The target is an HDIG domain-containing protein from Eubacteriales, possibly a single domain of it.

Target sequence: MHIVSRVKRQQSSVCCSSEGCDFLLADYIREYVKGECSNSPQGREFYENHLILVAHYGLKLAMETGADPEIVELAAYLHDFSFVMDEKDLNHHEARGVAIAEKLLRQFNYPPDRLEKVKRCILNHSSLIHASGGSPEEACLANADIMSLIARPDYWIRFSAIANQANGSSDWYYEQIAKSWPLLMASARAMVADKFDELKKKVPLAV

Starting nanobody, numbered sequentially along the chain: QVQLVESGGGLVQPGRSLRLSCAASGYIRSSSMLAWYRQAPGKQRELVASIGSEGLTLYADSVKGRFTISRDNGKNTVYLQMNSLKPEDTAVYYCNVIIKGYWGQGTQVTVSS

Predicted starting complex, target first:
Amino acid sequence: MHIVSRVKRQQSSVCCSSEGCDFLLADYIREYVKGECSNSPQGREFYENHLILVAHYGLKLAMETGADPEIVELAAYLHDFSFVMDEKDLNHHEARGVAIAEKLLRQFNYPPDRLEKVKRCILNHSSLIHASGGSPEEACLANADIMSLIARPDYWIRFSAIANQANGSSDWYYEQIAKSWPLLMASARAMVADKFDELKKKVPLAV
Amino acid sequence: QVQLVESGGGLVQPGRSLRLSCAASGYIRSSSMLAWYRQAPGKQRELVASIGSEGLTLYADSVKGRFTISRDNGKNTVYLQMNSLKPEDTAVYYCNVIIKGYWGQGTQVTVSS
Repeated sequence: MHIVSRVKRQQSSVCCSSEGCDFLLADYIREYVKGECSNSPQGREFYENHLILVAHYGLKLAMETGADPEIVELAAYLHDFSFVMDEKDLNHHEARGVAIAEKLLRQFNYPPDRLEKVKRCILNHSSLIHASGGSPEEACLANADIMSLIARPDYWIRFSAIANQANGSSDWYYEQIAKSWPLLMASARAMVADKFDELKKKVPLAV
Repeated sequence: QVQLVESGGGLVQPGRSLRLSCAASGYIRSSSMLAWYRQAPGKQRELVASIGSEGLTLYADSVKGRFTISRDNGKNTVYLQMNSLKPEDTAVYYCNVIIKGYWGQGTQVTVSS
């Protein structure tokens, strides 16, 4: 059994595989998330600096750890999608992301056991300690999330400044990096080491 | 709030075609995912086809090559062209805006000799 063709633009998409579709659900979900993000300049920047990078790093980590790449990729696109759907609620974003992922993936009849894995990745992604004690997929997502922060400092420094005005925190970005670095898996550190070294030259990361 | 109205259902013989339409009464972004579902008596509702941004489409394996989903954003309408109909396609067909939870009332399709 094999997939014969990719999902294509309108009318041209045909699934010819005896296993089902000739397209990857993750590709369809990526294009949906990208489209929703593109409705504003802020959303486009969020997709380009965060969601796609988390997916990129997550998939690289999945290759090294044996994590299920579909689970990691779906979780990456959806983990912070609540910020695009509801920009006013920064609290409980993990729970909101879980609710969105469940609502969306159930509508595609995604298998319940795999959906639970995606939901756990999203639920735990903000706690690297907790995620590292979970499944390989959970570890991949949480590590990739931190790697995206390290890889895009200018974006996240601006994001931190905006969040600080709304939430009162002034040093969130540097504090998050300093706390997270010793907890990253070795392969994650290796992938972003040059970026981390540049950050160390600019600001002491010791607390 | 968006209201969705399905039309175009009916009774047809096996091998024939039908075209379903779903008109929306409110704004739907071009990035939204629109879908057709069906529910046969005593069965769970199942996804038939969906169409997303940039015209990307997904089809249930049971309808691939026979059904075509399309959308006209200018008319705020989604269509389902159903060719080579089979008795197992008999169901109430619903359109939906995925995530948003906007559902139509459904249109009956019956395929019988």

All structures and binding outcomes here are computed, and none has been checked by measurement.

The first candidate makes two changes in the binder's CDR2, p.Ser50Arg and p.Gly55Pro. Ser50 hydrogen-bonds to target Tyr28, while Gly55 has no lasting contact. Following these changes, predicted binding is sharply reduced, and no reliable complex emerges. Arginine may be too long for the serine's site, or proline may restrict a turn that needs flexibility.

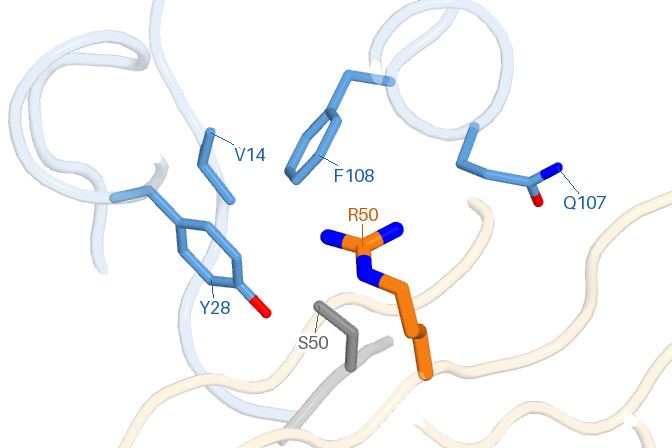
The p.Ser50Arg site with target Tyr28, Gln107 and Phe108; close-ups show the old side chain in gray, the new one in orange and target residues in blue. Dashes in these pictures mark polar contacts in a single prediction; the text counts only contacts that most of the models share.

The next candidate pairs p.Ser31Arg in CDR1 with p.Asn96Thr in CDR3. Ser31 rests against target Gly35 and Glu36 and hydrogen-bonds to Glu36 and Asn39; Asn96 only grazes target Gln107. The predicted verdict on binding: greatly worsened. The binder cannot be placed with confidence. Although arginine complements glutamate in charge, it may not fit so close to the helix, and the threonine could also contribute.

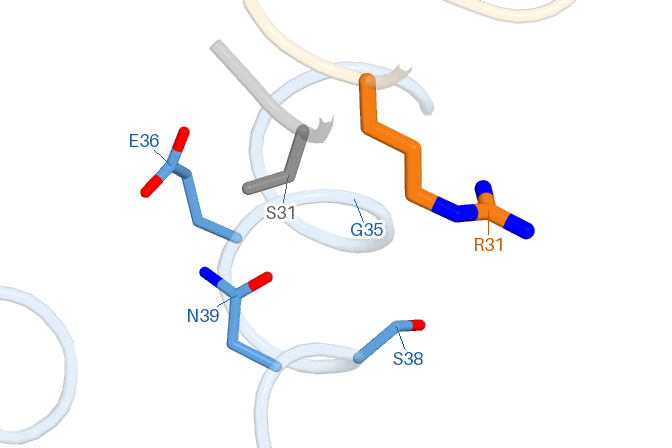
The p.Ser31Arg change beside target Gly35, Glu36 and Asn39.

With p.Gly55Glu and p.Ile99Trp, the binder alters the free glycine and a CDR3 residue that lies against target Tyr32 and Leu104, its backbone hydrogen-bonded to Lys103 and Gln107. This variant is predicted to bind more weakly than the baseline. Its position is uncertain, so crowding by the large indole and an unwelcome charge in CDR2 both remain possible causes.

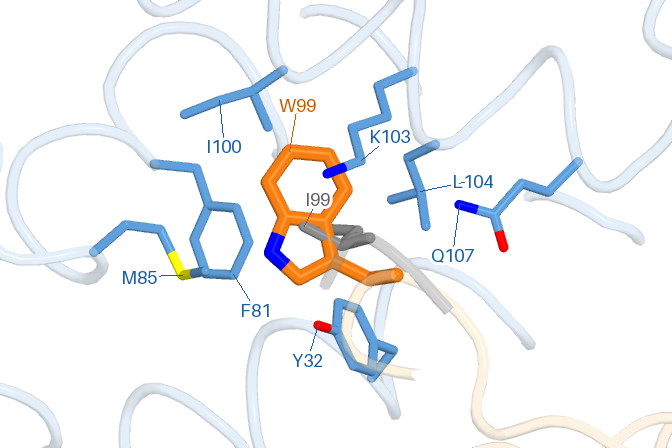
The p.Ile99Trp change among target Tyr32, Met85, Lys103, Leu104 and Gln107.

CDR1 then receives p.Arg29Pro and p.Ser32Met. Arg29 forms a salt bridge with target Glu36 and leans on Asn39, whereas Ser32 just brushes target Tyr32 and Glu36. After these changes, modelled binding falls steeply, with no dependable pose. Proline cannot keep the salt bridge and may distort the loop, though its effect is inseparable from the methionine's.

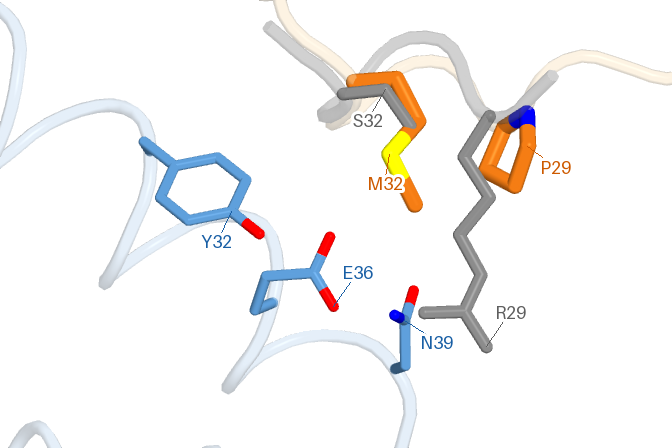
The p.Arg29Pro and p.Ser32Met changes near target Tyr32, Glu36 and Asn39.

On its own, p.Ser50Asn replaces the binder hydroxyl that bonds to target Tyr28 with an amide. The computed verdict: binding is worsened. No trustworthy pose is available to explain why. Asparagine can still hydrogen-bond, so its greater size or different geometry may be at odds with these surroundings.

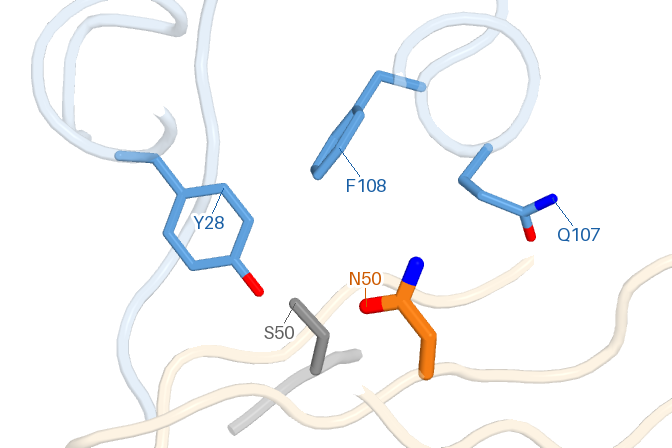
The p.Ser50Asn change with target Tyr28, Gln107 and Phe108.

Another single change, p.Tyr59Ile, affects a CDR2 residue with no persistent target contact. The variant is predicted to bind about as well as the baseline. The binder shifts, and Ile59 skims target Ser13 and Val14, probably too lightly to matter. The starting design remains the baseline.

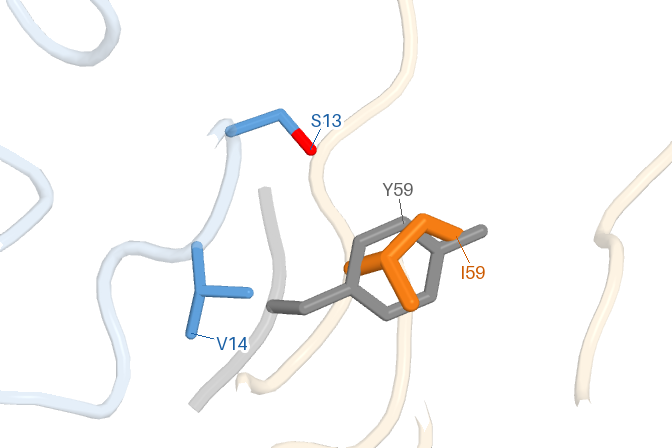
The p.Tyr59Ile change near target Ser13 and Val14.

Next, p.Ser53Asn alters a CDR2 residue that hydrogen-bonds to the backbone of target Glu31. Following this change, predicted binding is enhanced, and the candidate becomes the baseline. Asn53 keeps the bond and also packs against Glu31, suggesting that a somewhat larger polar group fits this helix better. The pose moves too, costing binder Ser31 its packing on target Glu36 and binder Ile99 its backbone bond to target Gln107, so the gain may not be purely local.

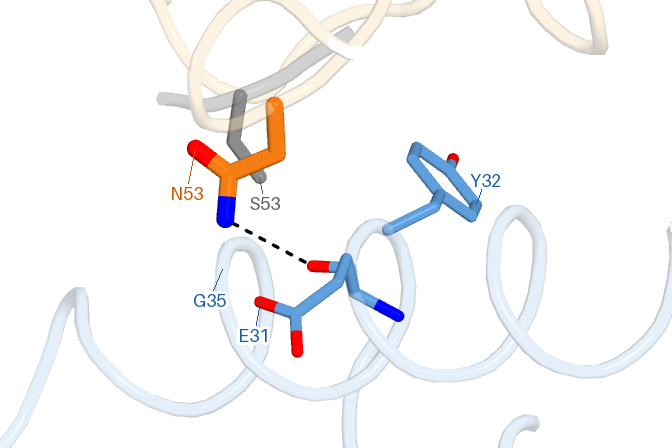
The p.Ser53Asn change beside target Glu31, Tyr32 and Gly35.

The following candidate combines p.Ser50Asn with p.Leu58Phe. Ser50 bonds to target Tyr28, and Leu58 lies against target Tyr28 and Phe108. The verdict on predicted binding: improved, and both changes are carried forward. In a shifted pose, Asn50 retains the Tyr28 bond and meets Phe108, while Phe58 covers Gln107 and Phe108. Binder Ser31 regains its packing on target Glu36, although Asn53 gives up its packing on target Glu31. Since p.Ser50Asn alone was unfavorable in the starting design, its value apparently depends on its neighbors, perhaps Phe58, Asn53 or both.

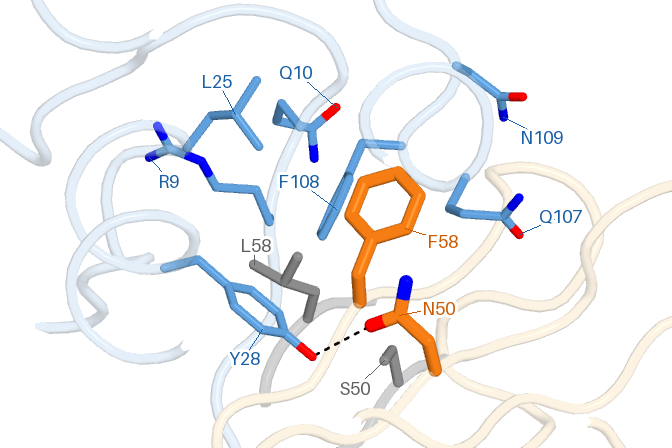
The p.Leu58Phe and p.Ser50Asn changes with target Tyr28, Gln107, Phe108 and Asn109.

Next come p.Leu56Ile in CDR2 and p.Gly101Asn in CDR3. Leu56 touches target Phe23, Tyr28 and Glu31, with a backbone hydrogen bond to Tyr28; Gly101 has no regular partner. This variant is a much weaker predicted binder than the baseline. Ile56 keeps those contacts except Glu31, and Asn101 gains none. Branching nearer the backbone may shorten the side chain's reach, but that modest loss hardly explains so large a drop.

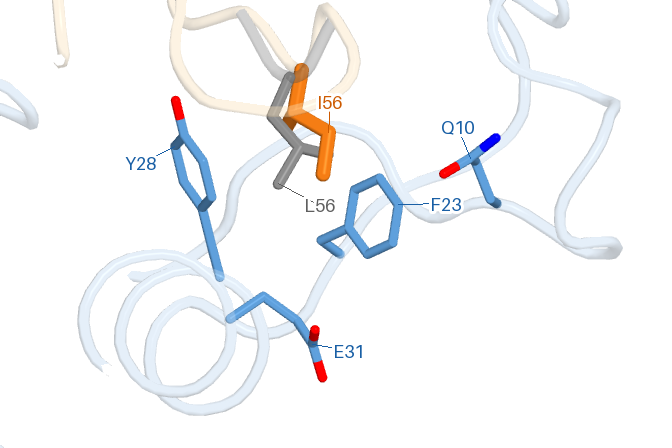
The p.Leu56Ile change among target Phe23, Tyr28 and Glu31.

The same leucine changes in p.Leu56Gln, now with p.Ile99Leu. In this baseline, binder Ile99 sits against target Met85, Ile100 and Lys103. With these changes, computed binding is reduced. Gln56 still touches target Phe23 and Tyr28 but loses Glu31 and the backbone bond. Leu99 trades Ile100 for Tyr32, and binder Phe58 leaves target Gln107. A polar amide may be a poor substitute for leucine against aromatic rings, though the changes are not tested separately.

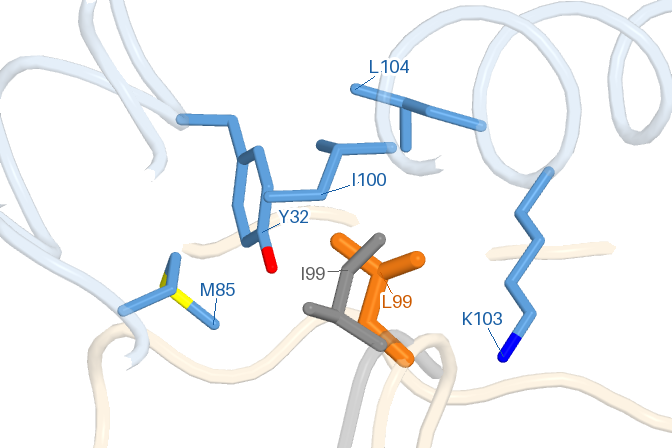
The p.Ile99Leu change among target Tyr32, Met85, Ile100 and Lys103.

Another pairing, p.Leu56Tyr with p.Gly101Gln, again replaces the leucine facing target Phe23, Tyr28 and Glu31 and the glycine that touches nothing steadily. The modelled verdict: binding is improved, and this becomes the baseline. Tyr56 preserves the leucine's contacts and extends to target Asp27, while Gln101 stays clear of the target. Binder Asn50 adds a bond to the backbone of target Gln107, the backbone of binder Ser32 bonds to target Glu36, and binder Ile99 reaches target Leu104. A broad ring with a polar tip plausibly suits this aromatic and acidic patch, but an indirect contribution from Gln101 cannot be excluded.

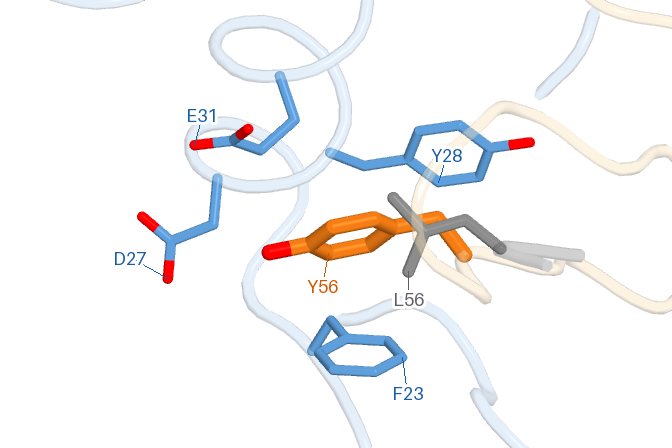
The p.Leu56Tyr change with target Phe23, Asp27, Tyr28 and Glu31.

The next candidate carries p.Met33Ile in CDR1 and p.Thr57Val in CDR2. Met33 spans target Tyr28, Tyr32, Leu104 and Phe108, while Thr57 only skirts target Cys15, Cys16, Ser17 and Tyr28. The variant is predicted to bind more strongly than the baseline, and both changes are kept. Ile33 touches just the tyrosines, and the contacts recently gained by binder Ser32 and Ile99 disappear. Val57, however, packs against target Lys8 and Gln10 and pairs its backbone with that of Lys8. Valine favors an extended backbone, so engaging this N-terminal loop may outweigh the losses, although neither change is isolated.

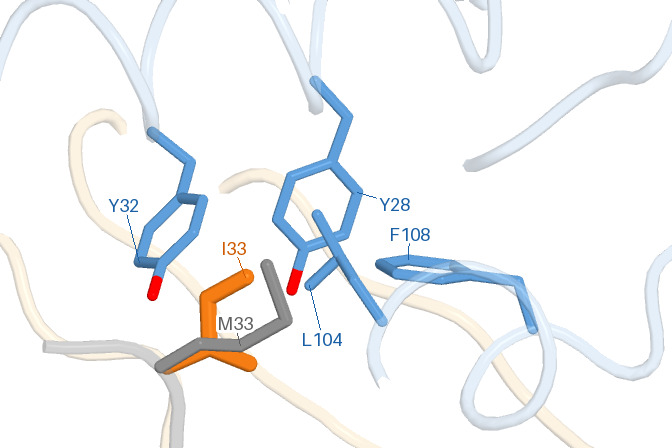
The p.Met33Ile change with target Tyr28, Tyr32, Leu104 and Phe108.

The binder then takes p.Gly55Ser and p.Ile99Leu. Gly55 now makes a main-chain hydrogen bond with the backbone of target Gln10, and Ile99 rests on target Lys103. Following these changes, predicted binding is essentially unaltered, so neither is retained. The pose shifts: Ser55 loses the Gln10 bond and only brushes target Cys16, Ser17 and Phe23, and binder Asn53 lets go of target Glu31. Leu99 adds target Leu104, which may offset those losses.

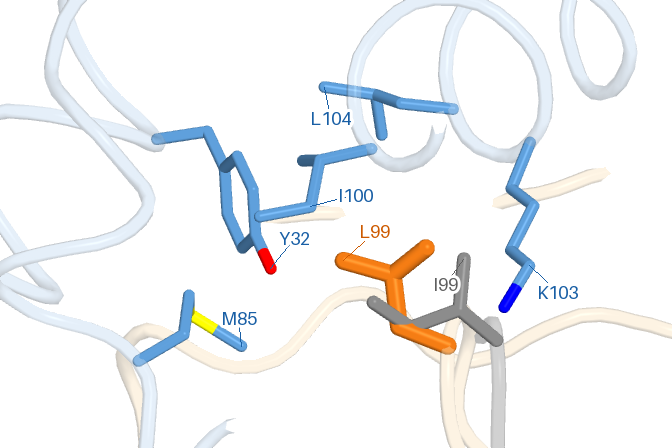
The p.Ile99Leu change near target Tyr32, Lys103 and Leu104.

Two further CDR2 changes are p.Gly52Asp and p.Tyr56Gly. The Gly52 backbone bonds to target Tyr28, and Tyr56 now lies against target Arg9, Phe23, Asp27, Tyr28 and Glu31. The computed verdict: binding is severely worsened. No convincing pose remains. Removing the ring probably leaves a broad patch uncovered, while aspartate may add unwanted bulk and negative charge near target Glu31.

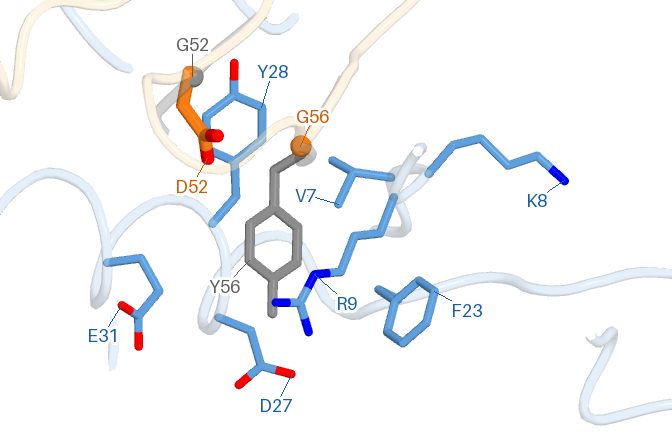
The p.Tyr56Gly and p.Gly52Asp variant laid onto the baseline's pose, with target Arg9, Phe23, Asp27, Tyr28 and Glu31.

In the next candidate, p.Asn50Ser accompanies p.Glu54Lys. Asn50 hydrogen-bonds to target Tyr28 and the Gln107 backbone and packs against Phe108. Glu54 holds target Arg9 through a salt bridge and a backbone hydrogen bond. This variant is expected to bind far more weakly than the baseline. Ser50 merely grazes Phe108, and Lys54 pairs with target Glu31 instead of Arg9. The binder also loses its contacts from Asn53 to target Glu31, Tyr56 to Asp27 and Ile99 to Lys103. The new salt bridge seems unable to replace the lost network, though either change could drive the drop.

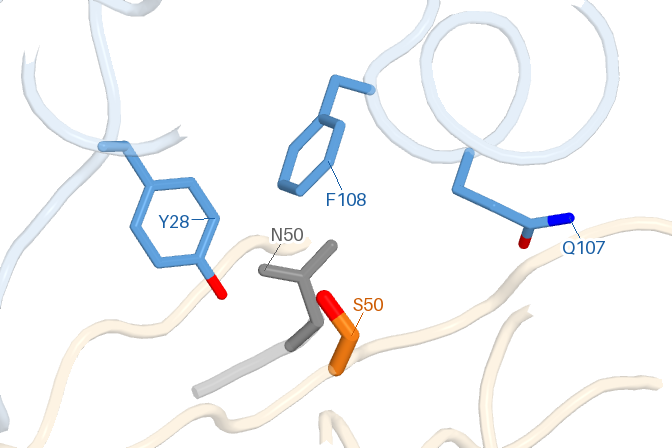
The p.Asn50Ser change with target Tyr28, Gln107 and Phe108.

Back in CDR1, p.Arg29Lys and p.Ser32Arg alter the arginine that meets target Glu36 and Asn39 and the serine lying loosely beside target Tyr32 and Glu36. After these changes, modelled binding is about the same, and the baseline stands. Lys29 keeps only the Asn39 contact, while Arg32 takes over the salt bridge to Glu36. That glutamate appears to accept a positive partner from either position.

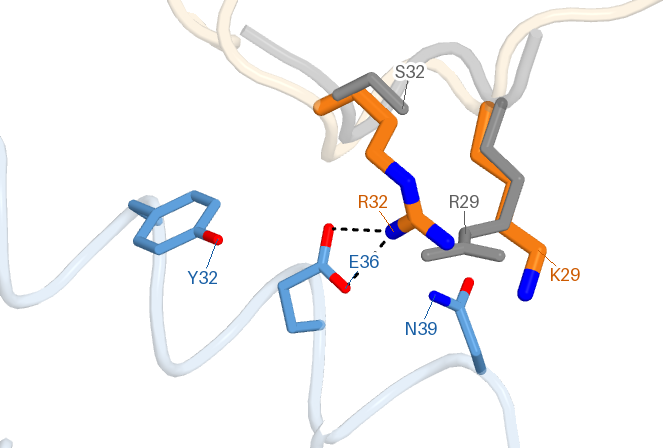
The p.Arg29Lys and p.Ser32Arg changes with target Tyr32, Glu36 and Asn39.

The pair p.Ile33Trp and p.Glu54His replaces the binder's isoleucine against target Tyr28 and Tyr32 and its glutamate bound to target Arg9. The predicted verdict: binding is greatly worsened. The complex has no reliable arrangement. Tryptophan may overfill a site that accommodates methionine or isoleucine, and histidine lacks the negative charge for the salt bridge.

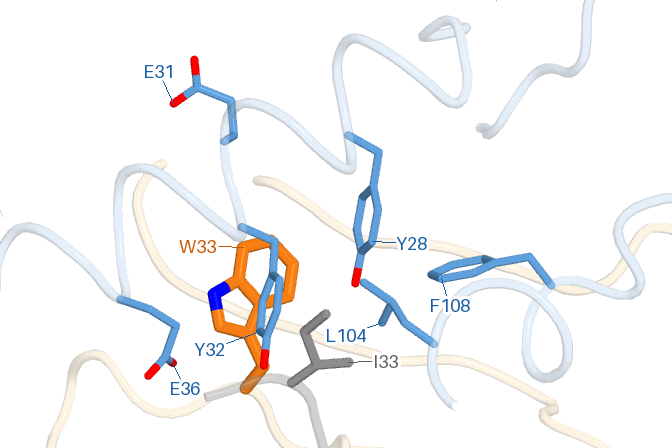
The p.Ile33Trp change among target Tyr28, Tyr32, Leu104 and Phe108.

The best design overall carries p.Met33Ile, p.Ser50Asn, p.Ser53Asn, p.Leu56Tyr, p.Thr57Val, p.Leu58Phe and p.Gly101Gln. It is predicted to bind far better than the starting nanobody, with a confidently modelled interface.

Final sequence: QVQLVESGGGLVQPGRSLRLSCAASGYIRSSSILAWYRQAPGKQRELVANIGNEGYVFYADSVKGRFTISRDNGKNTVYLQMNSLKPEDTAVYYCNVIIKQYWGQGTQVTVSS

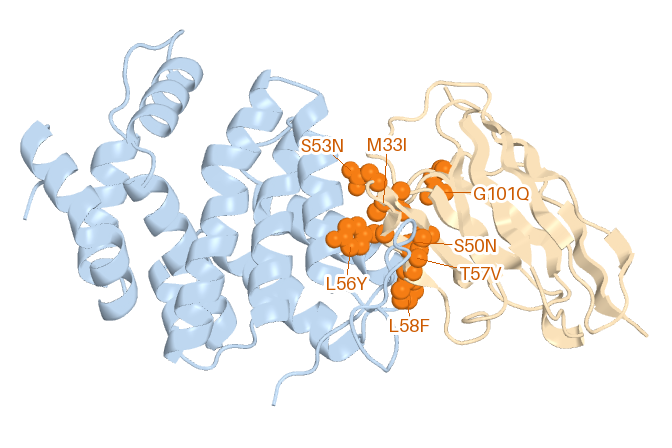
The whole final complex, with the target in pale blue, the binder in pale orange and side chains that differ from the start as orange spheres.

The predictions favor a binder whose CDR2 connects the target's Tyr28 helix, its Gln107 and Phe108 patch and its N-terminal loop. Binder position 56 suits tyrosine, spread from target Arg9 and Phe23 to Glu31. Asn53 supplies a polar bond to the target's Glu31 backbone, and Gly52 bonds to target Tyr28. Asn50 bridges target Tyr28 and Gln107, but is favored only in designs that also have Asn53 and the aromatic Phe58, which lies against target Phe108. Along the loop, an acidic residue at binder position 54 meets target Arg9, while Gly55 and Val57 pair with the backbone at target Gln10 and Lys8.

Outside CDR2, the models favor a small polar residue at binder position 31, a positive charge at 29 or 32 for target Glu36, and medium-sized aliphatic side chains at 33 and 99. Binder Tyr37, Leu47 and Ile98 surround target Gln107, though they were never varied.

The predictions argue against arginine at binder position 31 or 50, tryptophan at 33 or 99, proline at 29 or 55, aspartate at 52, loss of the acid at 54, and isoleucine, glutamine or glycine at 56. Each of these warnings comes from a paired change, so it applies most firmly to the combination tested.